The target was the energy transducer TonB from Psychrobacter.

Target sequence: EKAAQEKAAQEKAAQEKAAQEKAAQEKAAANNKPKSFSASQARWKRKPKFELPQQVDRRARLGEIFNLTLEVIVDKQGNVTKVTVTKSSGNQIVDNATITEVKRSKLHPFTEDNLPVVGKIILPVEYVKK

Starting nanobody, numbered sequentially rather than by an antibody scheme: QVQLVESGGGSVQAGGSLRLSCAASGKDLFMYTMGWFRQAPGKEREGVAALRAASGGTYYADSVKGRFTVSLDNAKNTVYLQMNSLKPEDTALYYCAAKENPFGKPLSPEEYDYWGQGTQVTVSA

Structure prediction before any mutation:
């Protein structure tokens, strides 16, 4: 009888601890969800330098256009932590070079109510062979 | 919000040169397309030249190719239009404009979000 009561009390305490940990985990996850911003709201500390890679530049026709769109995740310190191509230029060398250059860039942190937040922007990039 | 201020307009004889400046404030131009437009009396506003700031891509109307050059000074956040070999038909009020979306038609005034006040260019025969 006493051993069953102790087991039940231990199980209840474990359930309460698990529920508290789950609630804390869910709150932490919600607080870290990226907030969407427009590309024009980005303030660059270190601007990306968008130049056609030489091997593409040598082969491209005058006036040829390479368009791509990136999804960019920026942490609370302004670092670019993830870059995903959401619309390819049609040229993997161009896409990869653009990802690399954006990953090297730095932004001022995005803010909400004067507090830094994880930000997400959709960044369109266009190259034109000159 | 972007504020654009043009300068450098004036009067010049045919064959002469002028350089227009468009100083931008409020936001960095890096992700903008910058355009130069003009409007002569009784005519519709037309695109003259445009520059995609991030990549340096440039666009020109056929009537000004080889005579006009658009450029950007990132340090001064200023766009220039160098106009050479000017003709009387270049006489117009010249506007600087900016649009956020780098895609689309760079010489279509309907696509631009922010406009300067304009600077007059007059070319006498």
């Amino acid at each position: 009888e006493k051993a069953a009561q102790e087991k039940a009390a231990q199980e209840k305490a474990a359930q309460e601890k698990a529920a508290q940990e789950k609630a804390a985990q869910e709150k932490a996850a919600a607080n870290n969800k990226p907030k969407s911003f427009s590309a024009s709201q980005a303030r660059w500390k270190r601007k990306p330098k968008f130049e056609l890679p030489q091997q593409v530049d040598r082969r491209a026709r005058l006036g040829e256009i390479f368009n791509l769109t990136l999804e960019v995740i920026v942490d609370k310190q302004g670092n670019v932590t993830k870059v995903t191509v959401t619309k390819s230029s049609g040229n993997q060398i161009v896409d990869n070079a653009t990802i690399t250059e954006v990953k090297r860039s730095k932004l001022h942190p995005f803010t909400e109510d004067n507090l830094p937040v994880v930000g997400k922007i959709i960044l369109p990039v266009e190259y034109v062979k000159k | 919000q972007v504020q654009l201020v043009e300068s450098g307009g004036g009067s010049v004889q045919a064959g002469g040169s002028l350089r227009l400046s468009c100083a931008a404030s409020g936001k960095d131009l890096f992700m903008y397309t910058m355009g130069w437009f003009r409007q002569a009396p009784g005519k519709e506003r037309e695109g003259v030249a445009a520059l995609r700031a991030a990549s340096g891509g440039t666009y020109y109307a056929d009537s000004v190719k080889g005579r006009f050059t658009v450029s950007l000074d990132n340090a001064k956040n200023t766009v220039y239009l160098q106009m050479n070999s000017l003709k009387p038909e270049d006489t117009a009020l010249y506007y600087c404009a900016a649009k956020e979306n780098p895609f689309g038609k760079p010489l279509s005034p309907e696509e631009y979000d922010y406009w300067g006040q304009g600077t007059q260019v007059t070319v006498s025969a």

All structures and binding effects described here were predicted by computation, and none is an experimental finding.

In the first round, the variant with D to Y at position 28 and F to N at position 30 was predicted to bind worse than the starting design. Both positions lay in CDR1. D28 had formed a salt bridge with the target's K47, while F30 had rested against W44, K47, P48 and F50 in the same target loop. The variant could not be placed with confidence, so its contacts were unknown, but it had given up both a complementary charge and a broad nonpolar surface. The starting design remained the reference.

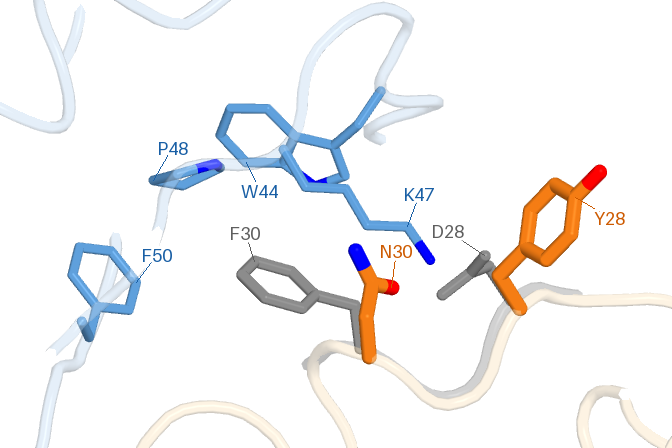
F to N at 30 and D to Y at 28, laid onto the earlier pose near the target's W44, K47, P48 and F50, with old side chains gray, new ones orange and target residues blue. Only one of the repeated predictions is pictured each time, with dashes for its possible hydrogen bonds; the text goes by what most predictions agree on, which may be fewer bonds.

As for K to R at position 99 and E to I at position 100, both in CDR3, the binder ended up binding worse in the prediction. K99 had no steady contact with the target, whereas E100 had touched and hydrogen-bonded to S40 in a target helix. An isoleucine side chain cannot make that bond, but with two substitutions and no reliable pose, the cause stayed open. Neither was kept.

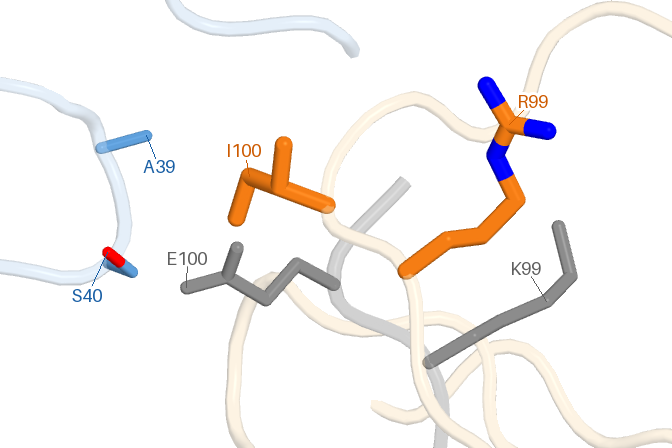
E to I at 100 and K to R at 99, shown with the target's A39 and S40.

R to N at position 52 with A to Q at position 54, in CDR2, was predicted to favor complex formation strongly. R52 had lain against the target's E126 and formed a salt bridge with it; the shorter N52 hydrogen-bonded to that residue's backbone instead. Q54 kept the contact alanine had made with the target's F50 and added a hydrogen bond to the backbone of P124. The binder's S55 also gained a contact with the target's Y127.

Amide side chains are good partners for exposed backbone groups on a strand, and I suspect this fit outweighed the lost salt bridge, though the credit could not be divided between the two. This design became the reference.

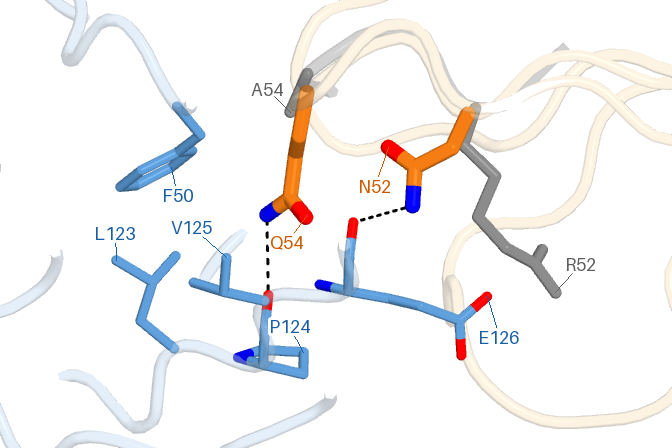
A to Q at 54 and R to N at 52, with the target's F50 and the stretch from L123 to E126.

Once F to V at position 103 and S to P at position 108 were introduced in CDR3, the nanobody became a weaker predicted binder. F103 had spread across the target's N67, P124, V125 and E126. Valine kept the first three but no longer reached E126, and the binder's S55 lost touch with Y127. Position 108 made no steady contact with either side chain. Reduced coverage of the target's strands was a plausible cause, although an effect of proline on the loop could not be excluded. The reference stood.

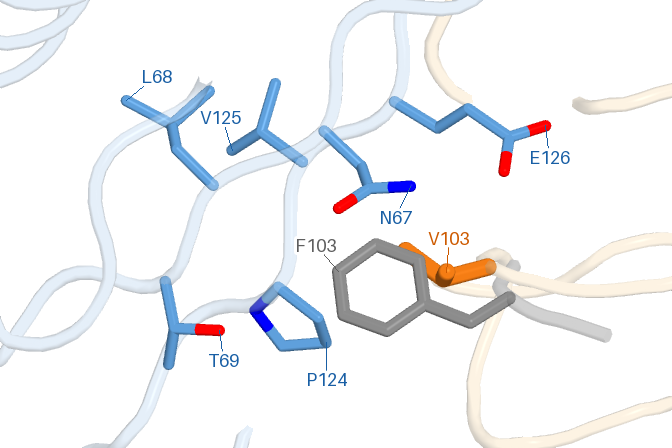
F to V at 103, with the target's N67, P124, V125 and E126.

The computed binding call for D to Y at position 28 with G to N at position 56 was a large loss. The salt bridge from D28 to the target's K47 was again removed, this time with the binder's F30 intact. G56, in CDR2, had only grazed the target's K130, but glycine can adopt backbone angles that are harder for other residues. No dependable pose emerged, and the pair was dropped. Two losses with Y28 suggested that the acid mattered, without isolating it.

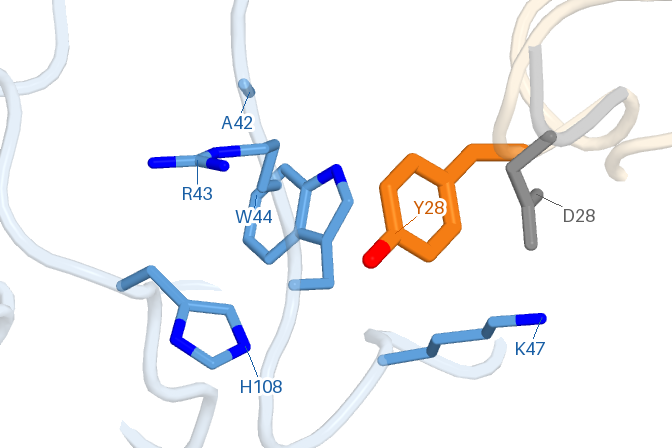
D to Y at 28, near the target's R43, W44 and K47.

Predicted affinity after E to I at position 100 and P to A at position 102 stood above that of the reference. E100, by then only resting against the target's S40, gave way to an isoleucine that covered both A39 and S40. P102 had packed against the target's P124, which alanine scarcely reached.

The interface also shifted elsewhere. The binder's K27 gained a hydrogen bond to the backbone of the target's S40, and N52 and S55 gained bonds to E126. In exchange, N52 lost its bond to the E126 backbone, Q54 lost its bond to the P124 backbone, and the binder's M31 left the target's A39. Since I100 had also appeared in a losing pair, its value probably depended on context; perhaps removing the proline let CDR3 settle differently against the helix. Both substitutions entered the reference.

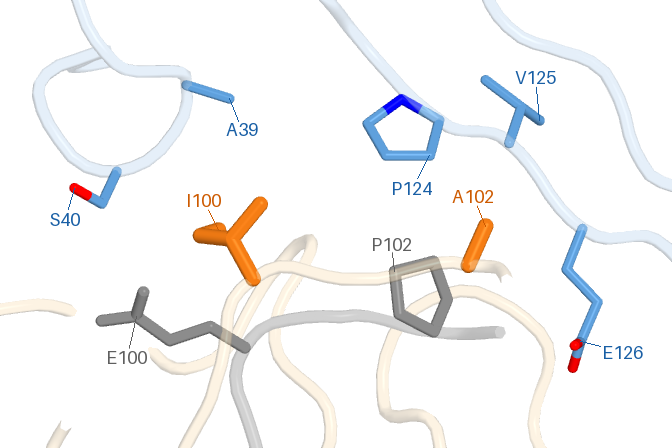
P to A at 102 and E to I at 100, with the target's A39, S40 and P124.

The variant with Y to Q at position 32 and A to V at position 102 was predicted to bind much worse. Y32 in CDR1 had only brushed the target's S40, and A102 had been similarly marginal at P124. With no trustworthy placement of the variant, these slight contacts did not explain the loss. The tyrosine may have supported the binder's own loops, or the branched valine may have distorted CDR3. The reference was unchanged.

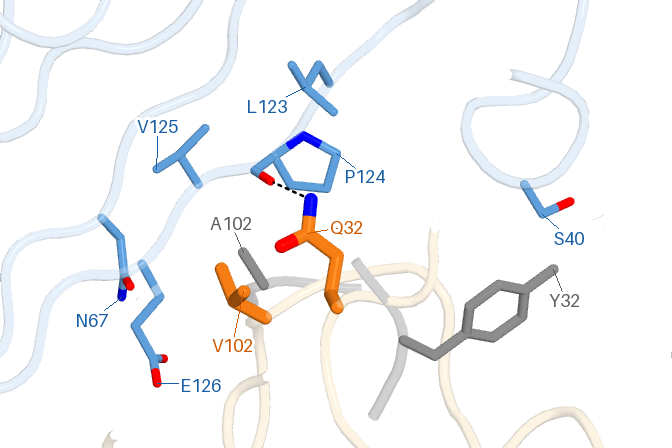
A to V at 102 and Y to Q at 32, with the target's S40 and P124.

As for Q to F at position 54 and G to Q at position 57, the modelled binding ended up far worse. In the reference, Q54 lay against the target's F50 and now hydrogen-bonded to the backbone of E126, while G57 sat just within reach of E126 and V128. Phenylalanine might seem a natural partner for F50, but its ring could not supply that bond, and glutamine at 57 added bulk close to the strand. The variant's pose was too uncertain to test either idea, and it was set aside.

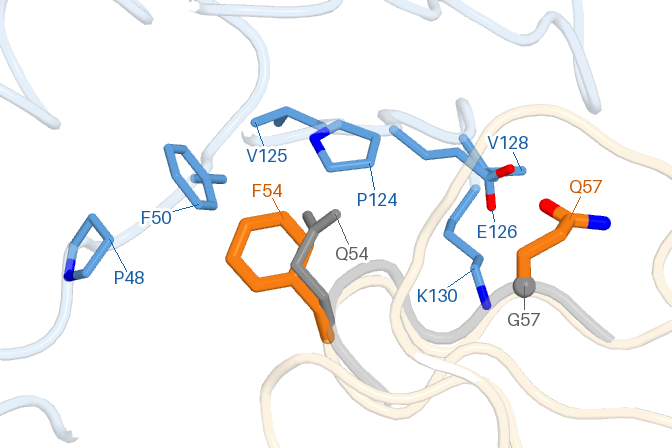
Q to F at 54 and G to Q at 57, laid onto the earlier pose beside the target's F50, E126 and V128.

F to G at position 30 with S to V at position 55 was expected to disfavor complex formation strongly. Glycine removed the ring that had covered the target's W44, K47, P48 and F50. Valine removed the hydroxyl of S55, which had nestled against the target's E126 and hydrogen-bonded to it. The variant found no convincing pose, and either change could have accounted for that. Neither was carried forward.

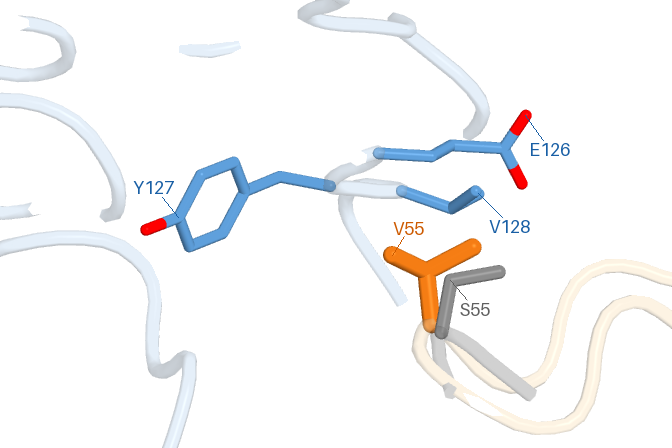
S to V at 55, laid onto the earlier pose next to the target's E126, Y127 and V128.

Once D to E at position 28 and N to D at position 52 were introduced, the nanobody became a much weaker binder in the model. Glutamate preserved the charge that had paired with the target's K47, though on a longer side chain. Aspartate replaced a hydrogen-bond donor to the target's E126 with a like charge. Repulsion there seemed the more natural explanation, but the substitutions were not separated and the pose was unresolved. The reference stayed.

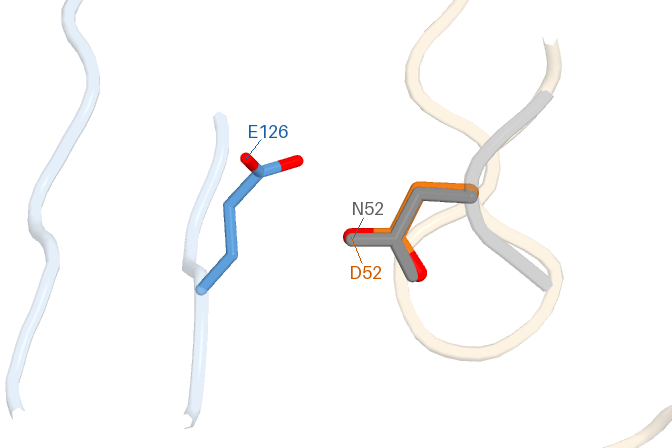
N to D at 52, laid onto the earlier pose beside the target's E126.

The predicted binding call for K to R at position 99 with S to P at position 108 was a gain. Neither CDR3 position touched the target steadily before or after, so contacts offered no explanation. Proline restricts the backbone and might have helped hold the loop in shape. Each substitution had earlier been part of a losing pair, which showed how little a paired result says about either member. This design became the reference.

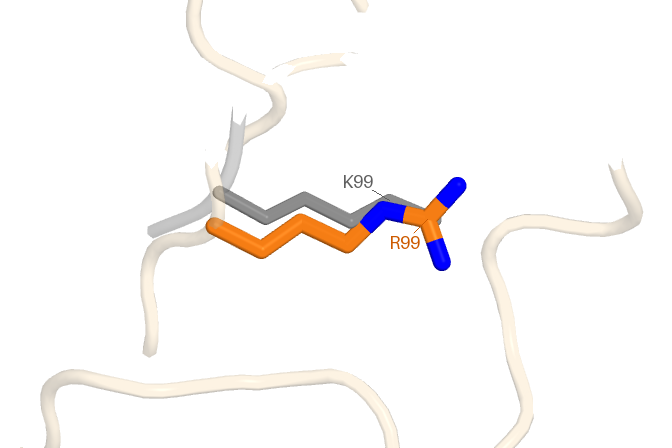
K to R at 99, with no target residue close enough to be drawn.

Modelled affinity after S to Q at position 55 and Y to K at position 59 fell far below that of the reference. Both original CDR2 hydroxyls had hydrogen-bonded to the target's E126. Glutamine can also donate such bonds, and lysine might have paired with the acid, yet the variant could not be positioned reliably. I took this to suggest that the length and direction of the donors mattered as well as their polarity. Both substitutions were discarded.

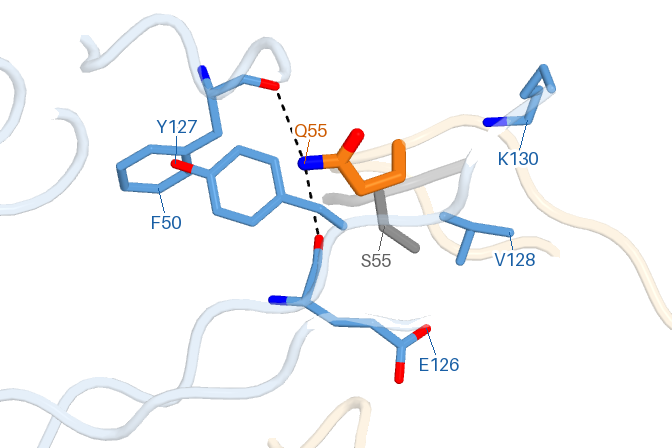
S to Q at 55, with the target's F50, E126, Y127 and V128.

The variant with F to L at position 30 and F to N at position 103 was predicted to bind far worse. In this reference, F30 lay on the target's W44, K47 and P48, and F103 on N67 and K87. Leucine kept the hydrophobicity at 30 but lacked the flat face, while asparagine at 103 was smaller and polar. No clear pose was obtained. The result fitted the earlier losses involving either ring, and both phenylalanines stayed.

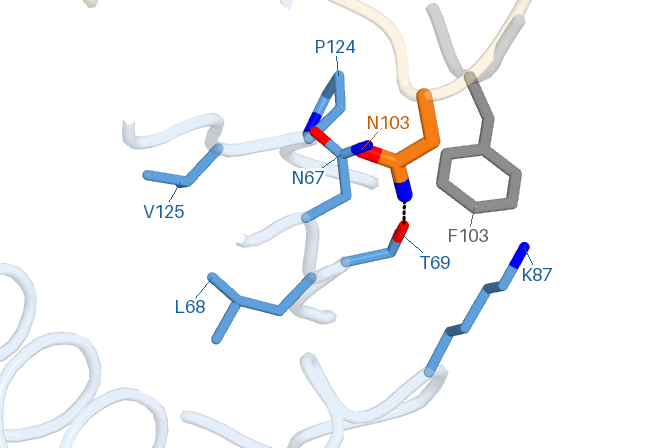
F to N at 103, with the target's N67, K87, P124 and V125.

As for G to K at position 56 and N to I at position 101, the binder ended up with worse predicted binding. The backbone of G56 had hydrogen-bonded to the target's K130, whereas K56 made only glancing contact and brought a like charge near it. In CDR3, I101 packed against the target's P124, which asparagine had hardly touched. The binder's M31 and F103 also gained contact with P124, and Q54 bonded to its backbone, but F103 left K87. The added packing apparently did not compensate for what was lost, and the reference was retained.

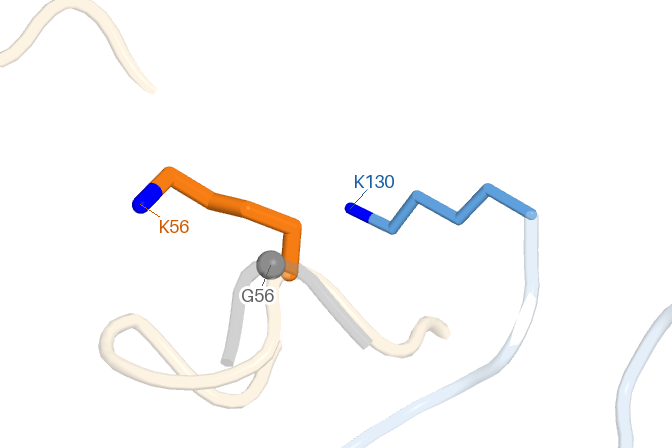
G to K at 56, beside the target's K130.

S to P at position 55 with A to G at position 102 was predicted to disfavor complex formation strongly. Proline removed the hydroxyl that had bonded to the target's E126 and constrained the CDR2 backbone. Glycine removed a methyl group that barely met the target's P124 and probably loosened CDR3. The variant's placement was uncertain, leaving the two effects unseparated, and it was not kept.

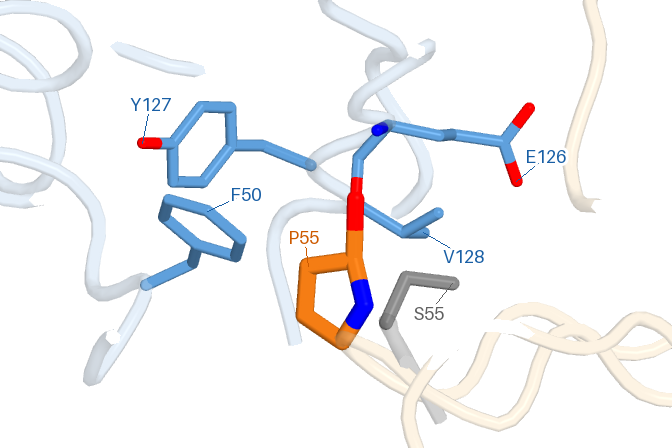
S to P at 55, with the target's F50, E126, Y127 and V128.

The best design overall was therefore the reference from the eleventh round. It carried R to N at position 52, A to Q at 54, K to R at 99, E to I at 100, P to A at 102 and S to P at 108. It was predicted to bind far better than the starting nanobody, with moderate confidence in the modelled interface.

Its sequence: QVQLVESGGGSVQAGGSLRLSCAASGKDLFMYTMGWFRQAPGKEREGVAALNAQSGGTYYADSVKGRFTVSLDNAKNTVYLQMNSLKPEDTALYYCAARINAFGKPLPPEEYDYWGQGTQVTVSA

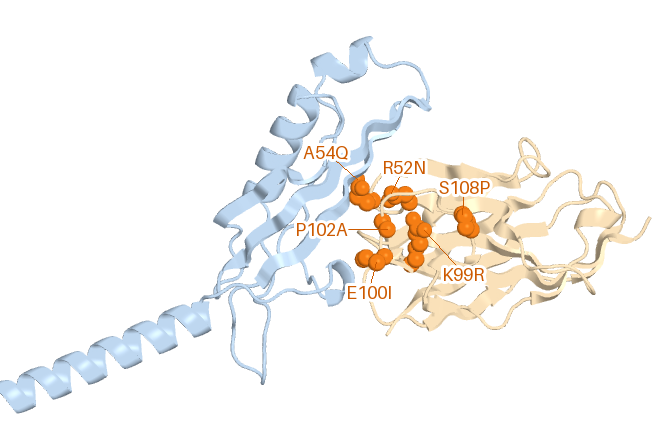
The whole final complex, with the target pale blue, the binder pale orange and the side chains that differ from the start as orange spheres.

Taken together, the predictions favored a set of neutral hydrogen-bond donors around the target's E126: the binder's N52, S55 and Y59, with Q54 reaching the E126 backbone and resting on F50. Glycine at 56 suited the approach to the target's K130. In CDR1 they favored aspartate at 28 opposite K47 and phenylalanine at 30 against W44, K47 and P48, accompanied by K27 bonding to the S40 backbone and M31 lying on L123. In CDR3 they favored phenylalanine at 103 over the target's N67 and K87, and isoleucine at 100 on A39 and S40 in combination with alanine at 102. R99 and P108 helped as a pair without steady target contact.

The predictions argued against shrinking either phenylalanine, replacing D28 or S55, putting an acid beside the target's E126, enlarging the CDR2 glycines, or moving from alanine to valine or glycine at 102. Because every substitution was tested with a partner, these preferences were firmer for the combinations than for any single residue.